The target is a Crp/Fnr family transcriptional regulator from Dyadobacter.

Target sequence: MNKSRLITYLSHLHPIRPEFEELLSKKLQQHIFKKGRALREPLRSSSVWFVAHGILKASYYDQVGNEHVTRFWHEDEILLLEVNAYKSIPSADYLIMLEDTVLLSLPDHVIGYCLKNFREAHTLRAMLFHKDRDRAEVLGHLLKLPLADGYGKFREIYPVHRIPVKDVASYLGVHPKRISELRSKR

Starting minibinder sequence: NMYEEMFRDSFEFLYKESGSFEKAYSEVDAIFPKMSPSAKEELYELLKEEEEKLKKEKEEKEKQ

The predicted pose of the binder on its target:
């Protein structure tokens, strides 16, 4: 059920051969997490994750200990954690579940095998990398808009009613009251 | 740098599959759309370097 969701998602992006599909079915790892669960340093376990159900945030903590939300993901989205890391710029210390969440992961050695054996793995990687990069750049675009407009765009991209006010506020760099006011109007 | 690793990995696979620089280059270029003309020139030179590496590695293995 959950593994077939990822295979269907990938198949709609690009045809995949039966042997590749079978490998994914065998090697994908399912992880079931309760709301509030935090995964520390998720990059150490896998560089690729998929959201089968639920919604989560990426956070890092600054020098004084304040949380900064940098990304959200929900159903049918891929997390490419290695891609989002820069040496001098914090990315994500934690992935935190905002709901009961089901993630799929593919171990890094299996990713390597796929790239060595399946031509379509390269096409899919490039398509997913592009999608992930576009989504990661959303914040920079929203921050250049007046808050009401930025929040409006945020709602078009993310299921805002499933995200706590404090986390939307952290992501958009404003006090939670500003978001509460916008949410109550719509 | 992440882009370069992806380009090299994909090129290596496609080049070993077809044996043709032009086919492998064309397919890498098609996989990664939305590059400027100068970025495409950089990609071409990068992959020419990769082709030379792969040819050298093949020659060394065949001598052993």
């Amino acid at each position: 059920m959950n593994k077939s969701r990822l295979i269907t998602y990938l198949s709609h992006l690009h045809p995949i051969r039966p042997e590749f599909e079978e490998l994914l079915s065998k090697k994908l790892q399912q992880h079931i997490f309760k709301k509030g669960r935090a995964l520390r340093e998720p990059l150490r376990s896998s560089s690729v994750w998929f959201v089968a159900h639920g919604i989560l945030k990426a956070s890092y903590y600054d020098q004084v200990g304040n949380e900064h939300v940098t990304r959200f993901w929900h159903e049918d989205e891929i997390l490419l954690l290695e891609v989002n890391a820069y040496k001098s710029i914090p990315s994500a210390d934690y992935l935190i579940m905002l709901e009961d969440t089901v993630l799929l992961s593919l171990p890094d050695h299996v990713i390597g095998y796929c790239l060595k054996n399946f031509r379509e793995a390269h096409t899919l990687r490039a398509m997913l990398f592009h999608k992930d990069r576009d989504r990661a750049e959303v914040l920079g675009h929203l921050l250049k808009l007046p808050l009401a407009d930025g929040y409006g765009k945020f709602r078009e991209i993310y299921p805002v009613h499933r995200i706590p006010v404090k986390d939307v506020a952290s992501y958009l760099g404003v006090h939670p009251k500003r978001i509460s006011e916008l949410r109550s109007k719509r | 740098n992440m882009y370069e690793e992806m380009f090299r990995d994909s090129f290596e696979f496609l080049y070993k599959e077809s044996g043709s620089f032009e086919k492998a280059y064309s397919e890498v270029d098609a996989i990664f759309p939305k590059m400027s003309p100068s970025a495409k020139e950089e990609l071409y030179e990068l992959l020419k370097e990769e082709e030379e590496k792969l040819k050298k590695e093949k020659e060394e293995k065949e001598k052993q």

All structures and binding outcomes described here are computed predictions rather than measurements.

## Variant 1

Swapping in Phe13Asn and Glu27Asp is predicted to leave a far weaker binder. In the starting design, Phe13 on the binder's first helix rests against target residues Lys116, Asn117, Phe118, Arg119 and His122, while Glu27 on its second helix forms a salt bridge with Arg119. The variant cannot be placed reliably on the target. Loss of the aromatic ring is a plausible cause, though the changes are not separated. The starting design remains the current lead.

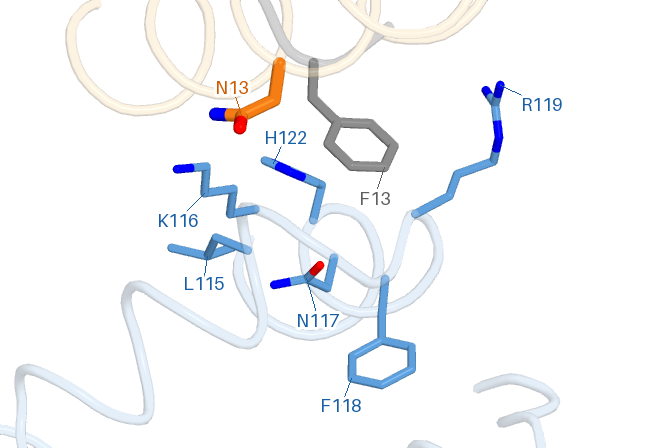
Phe13Asn beside target residues Leu115 to Arg119 and His122, with the old side chain gray, the new one orange and the target's residues blue. Here and below, any dashes link polar atoms that lie close in one sampled model; the discussion ignores those that don't recur across predictions.

## Variant 2

Put simply, Ser10Thr makes the binder stick more tightly in the prediction. Both side chains at this first-helix position hydrogen-bond to target His122 and Arg125 and lie against His122, so the contacts do not explain the gain. Threonine's extra methyl group may help hold the hydroxyl in place. The change is carried forward.

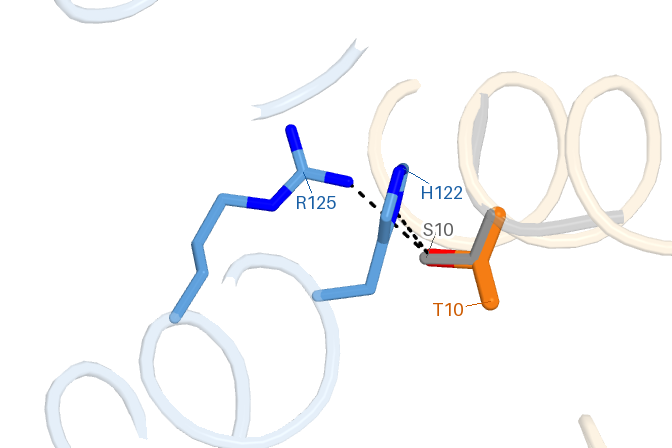
Ser10Thr with target His122 and Arg125.

## Variant 3

With Glu27Arg present, the binder's hold on the target is expected to loosen. The salt bridge to target Arg119 gives way to two positive charges close together, which probably repel. The current lead keeps Glu27.

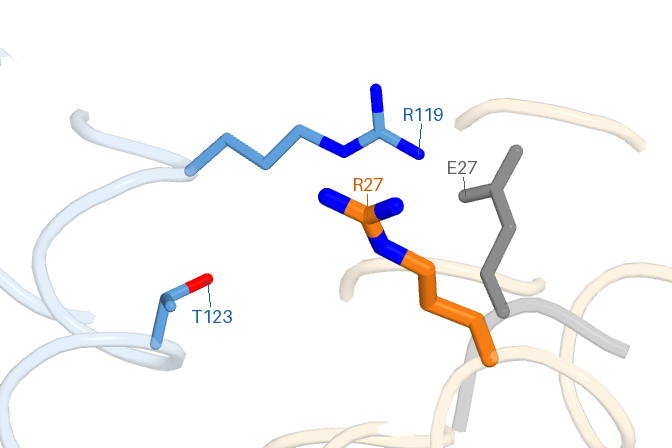
Glu27Arg with target Arg119 and Thr123.

## Variant 4

According to the prediction, the variant with Thr10His and Phe13Trp binds far worse than the current lead. Both original residues touch target His122, and no dependable bound arrangement emerges for their replacements. Two larger side chains may crowd this patch, and the threonine hydroxyl is also lost. Neither change is kept.

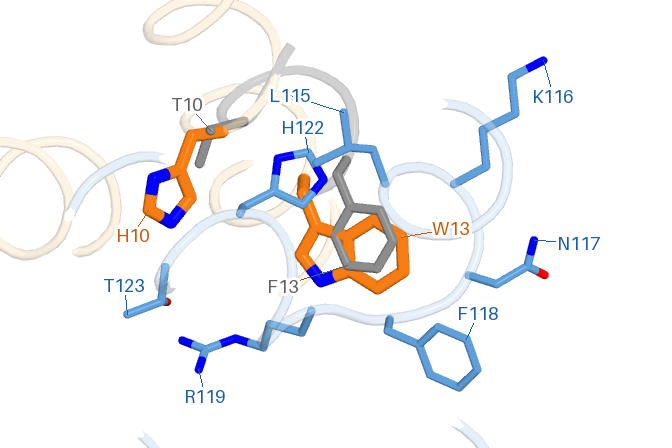
Thr10His and Phe13Trp with target Leu115 to Arg119, His122 and Thr123.

## Variant 5

For the variant with Met2Glu and Met6Leu, predicted affinity falls relative to the current lead. Near the start of the first helix, binder Met2 touches target Glu82 and Phe129; Glu2 keeps Phe129 but leaves Glu82 and pairs with target Arg133. Binder Leu6 still meets target Arg125 and Phe129, without Met6's backbone hydrogen bond to Arg125. Hydrogen bonds from binder Tyr3 to Arg133 and binder Thr10 to Arg125 also disappear. These losses may outweigh the new salt bridge, and both changes are dropped.

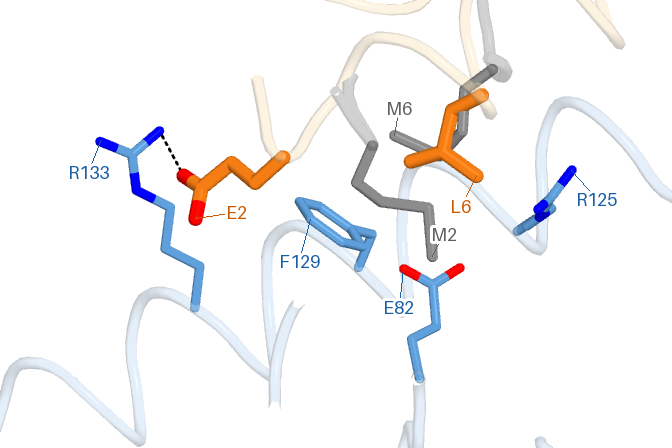
Met2Glu and Met6Leu with target Glu82, Arg125, Phe129 and Arg133.

## Variant 6

In terms of predicted binding, Asn1Ser and Met2Ile put the binder about on par with the current lead. The binder's first residue makes no lasting target contact in either form. Ile2 stays against target Glu82 but loses Phe129, with little apparent net cost. The current lead is unchanged.

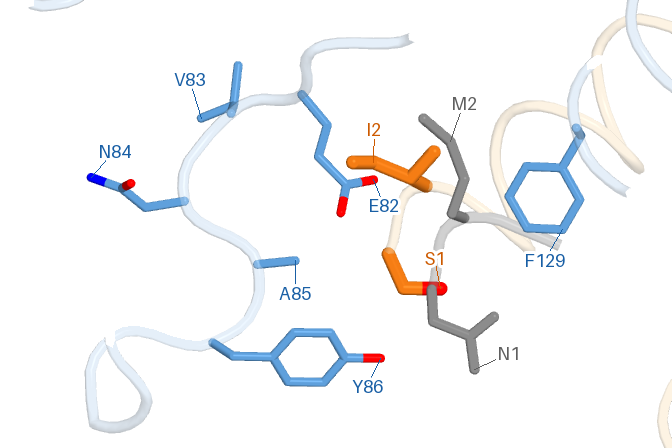
Asn1Ser and Met2Ile with target Glu82 to Tyr86 and Phe129.

## Variant 7

Introducing Leu14Phe and Glu52Lys is predicted to give a stronger binder. On the first helix, Phe14 lies against target Arg119 as leucine does, and its flat ring may suit the arginine better. Binder position 52, on the third helix, has no persistent target contact before or after. Phe14 is thus the likelier contributor, but its effect is not isolated. Both changes are carried forward.

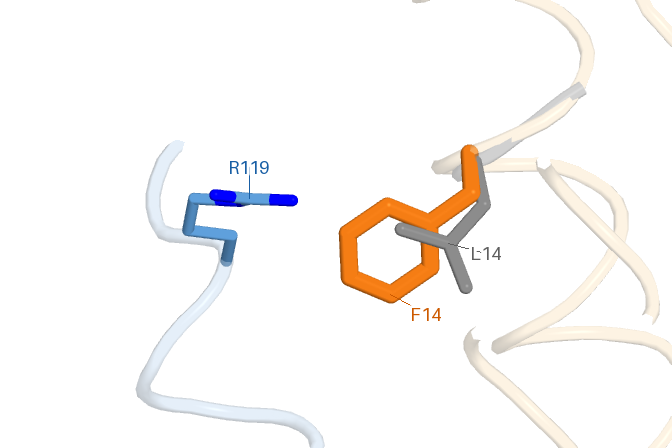
Leu14Phe with target Arg119.

## Variant 8

In short, Phe13Val and Phe14Ile make the modelled binder stick far less tightly. The current lead's two rings both meet target Arg119, with Phe13 also covering the surrounding patch, whereas the variant has no trustworthy placement. Smaller, beta-branched side chains may cover this surface poorly and favor the helix less. Both phenylalanines stay.

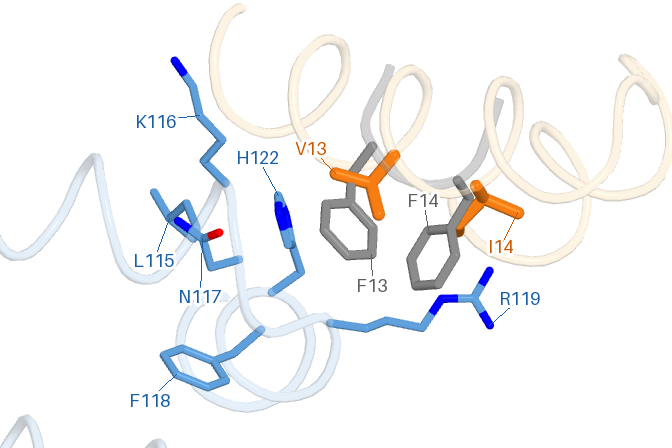
Phe13Val and Phe14Ile with target Leu115 to Arg119 and His122.

## Variant 9

Once Thr10Tyr and Phe13Ala are present, the binder's hold is expected to loosen greatly. Alanine removes the ring that covers target Lys116 to Arg119, and tyrosine adds bulk where threonine bonds to target His122 and Arg125. Either could be responsible, and the complex is too uncertain to show new contacts. Neither change is adopted.

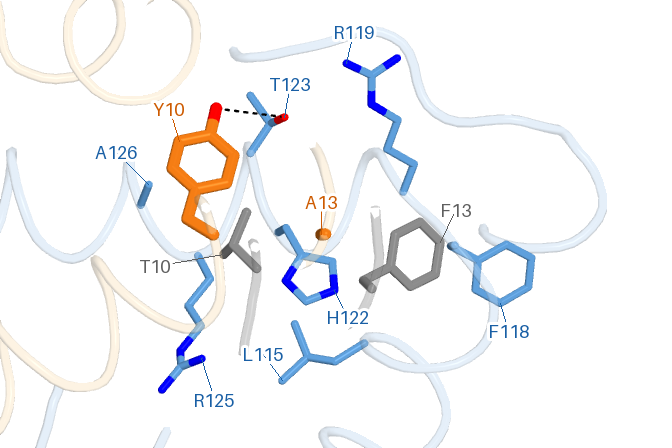
Thr10Tyr and Phe13Ala with target residues including Phe118, Arg119, His122 and Arg125.

## Variant 10

The prediction has the variant with Met6Asn and Ile31Leu binding much as the current lead does. Binder Asn6 gives up target Phe129 but adds a hydrogen bond to target Arg125. On the second helix, Leu31 keeps target Thr123, exchanges His122 for Ala126 and gains a backbone hydrogen bond to His130, which binder Phe32 now also touches. Gains and losses may cancel, and the changes are not kept.

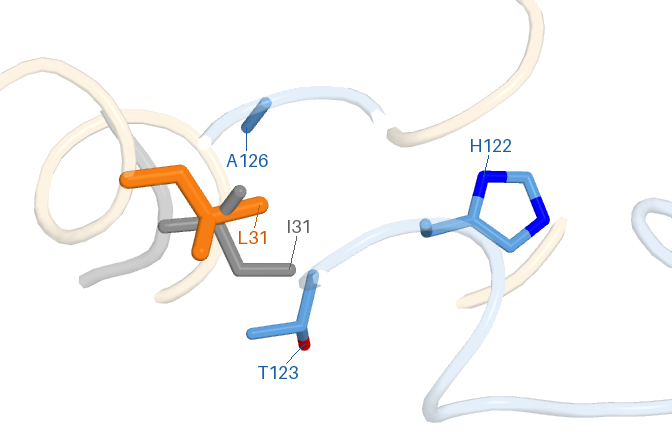
Ile31Leu with target His122, Thr123 and Ala126.

## Variant 11

For the variant with Met6Tyr and Thr10Tyr, computed affinity falls far below that of the current lead. Binder Met6 and Thr10 sit one helical turn apart, and both engage target Arg125. With two tyrosines no convincing complex is obtained, perhaps because the rings cannot fit where the helix meets the target. The current lead stands.

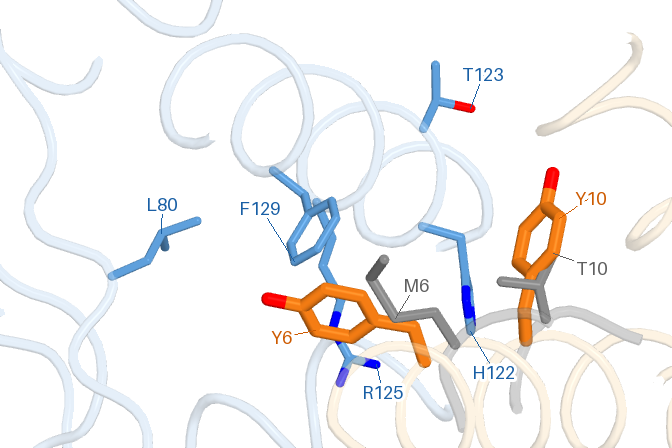
Met6Tyr and Thr10Tyr with target residues including His122, Arg125 and Phe129.

## Variant 12

In terms of modelled binding, Phe32Asn makes the binder inferior to the current lead. In the loop after the second helix, Phe32 rests on target Ala126, whereas Asn32 hydrogen-bonds to target His130. Binder Ile31 picks up Ala126 and a backbone hydrogen bond to His130, but the new contacts apparently do not make up for the ring. The change is set aside.

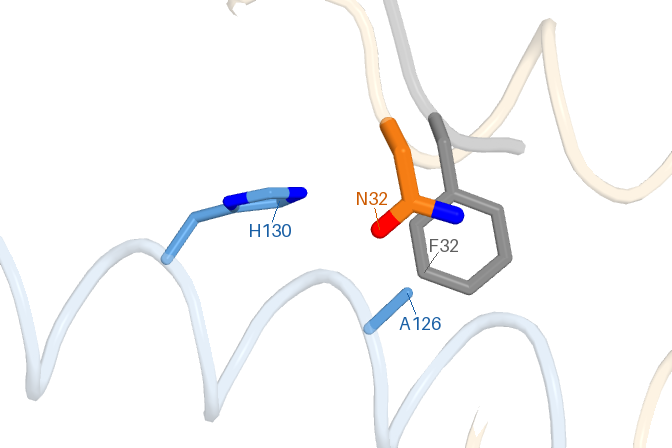
Phe32Asn with target Ala126 and His130.

## Variant 13

Swapping in Glu27Asp together with Phe32Asn is predicted to leave a stronger binder. Asp27 preserves the salt bridge to target Arg119, and Asn32 again bonds to target His130. Binder Glu17 now lies against Arg119 and binder Ile31 against target Ala126, while binder Met2 loses target Phe129.

Since Phe32Asn alone does worse on the same background, Glu27Asp makes the difference in this pairing. Its shorter side chain may seat the second helix more favorably, although it is not tested by itself. Both changes are carried forward.

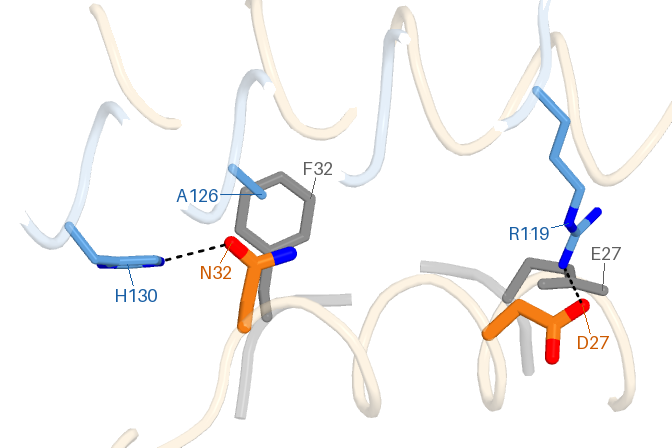
Glu27Asp and Phe32Asn with target Arg119, Ala126 and His130.

## Variant 14

Put simply, Met2Ile and Lys34Gly are expected to make the binder stick more tightly. Where Met2 touches only target Glu82, Ile2 also reaches Val83, Tyr86 and Phe129, and binder Met6 gains target Ala126. Binder loop position 34 has no consistent target contact in either form. Broader hydrophobic packing is a plausible cause, but Met2Ile with Asn1Ser gives no gain in variant 6, so glycine or the intervening changes may matter. Both changes join the current lead.

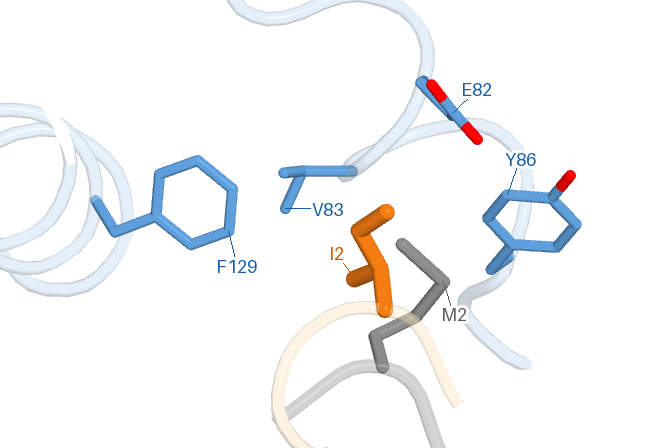
Met2Ile with target Glu82, Val83, Tyr86 and Phe129.

## Variant 15

With Phe13Trp in place, the binder's predicted hold loosens sharply. Tryptophan touches the same target residues as phenylalanine, Lys116 to Arg119 and His122, so the contacts do not account for the loss. The larger indole may fit the patch less well. Phe13 is retained.

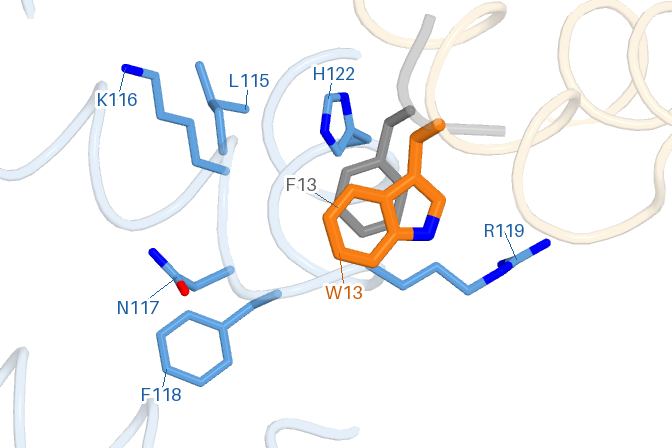
Phe13Trp with target Leu115 to Arg119 and His122.

## Variant 16

According to the prediction, the variant with Glu17Asp and Ile31Leu binds worse than the current lead. On the first helix, Asp17 keeps the salt bridge to target Arg119 but no longer lies against it. Leu31 retains target Thr123 and Ala126 and adds a backbone hydrogen bond to His130. The shorter acid is a possible cause, though the two effects are not separated. Neither change is kept.

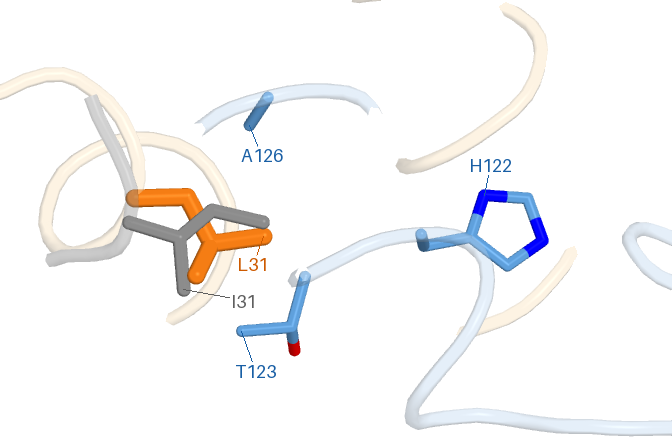
Ile31Leu with target His122, Thr123 and Ala126.

## Variant 17

For the variant with Asp9Glu and Glu42Lys, predicted affinity stays about level with the current lead. Either acid at position 9 on the first helix forms a salt bridge with target Arg125, suggesting some tolerance for length. Binder position 42, on the third helix, makes no stable target contact with either charge. The changes are not adopted.

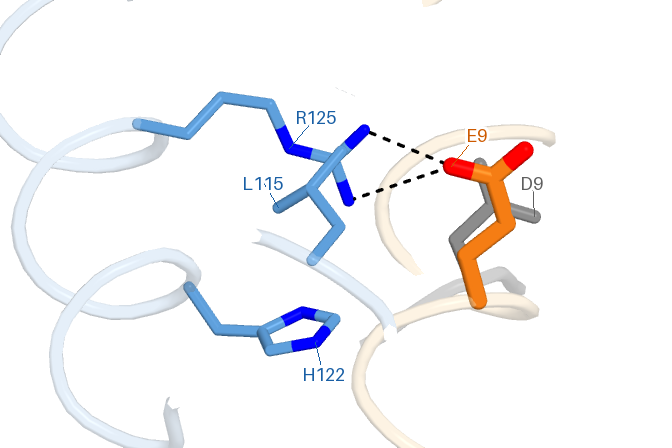
Asp9Glu with target Leu115, His122 and Arg125.

## Final design

The best design overall is variant 14, which is predicted to bind far better than the start, with a confidently modelled interface. It carries Met2Ile, Ser10Thr, Leu14Phe, Glu27Asp, Phe32Asn, Lys34Gly and Glu52Lys.

Final sequence: NIYEEMFRDTFEFFYKESGSFEKAYSDVDAINPGMSPSAKEELYELLKEEEKKLKKEKEEKEKQ

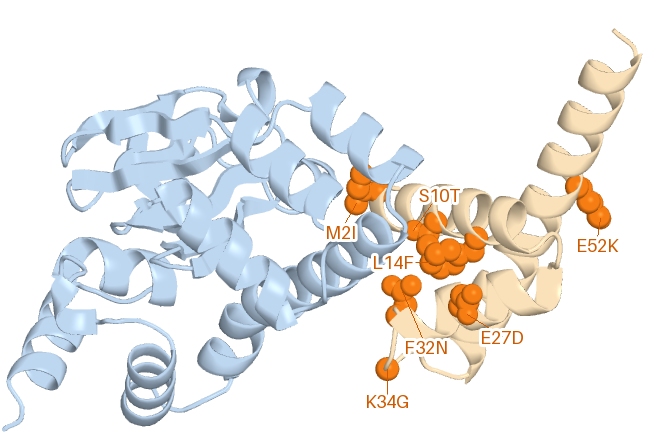
The final complex, with the target pale blue, the binder pale orange and side chains that differ from the start as orange spheres.

## What the target wants

The predictions favor a first helix with phenylalanine at position 13, against target Lys116 to Arg119 and His122, and a compact threonine at 10, bonding to target His122 and Arg125. Target Arg119 is best served by binder Phe14 and the acids Glu17 and Asp27, while either acid at binder position 9 pairs with Arg125.

Binder Ile2, Tyr3 and Met6 provide hydrophobic cover for target Phe129, with Ile2 extending to target Val83 and Tyr86. Binder Ile31 rests on target Thr123 and Ala126, and binder Asn32, which bonds to target His130, is favored only alongside Asp27.

The predictions argue against replacing binder Phe13, even with tryptophan, and against a positive charge at position 27. Bulky rings at position 10, Glu2 with Leu6, and Asp17 with Leu31 are also disfavored, although that evidence comes only from paired changes.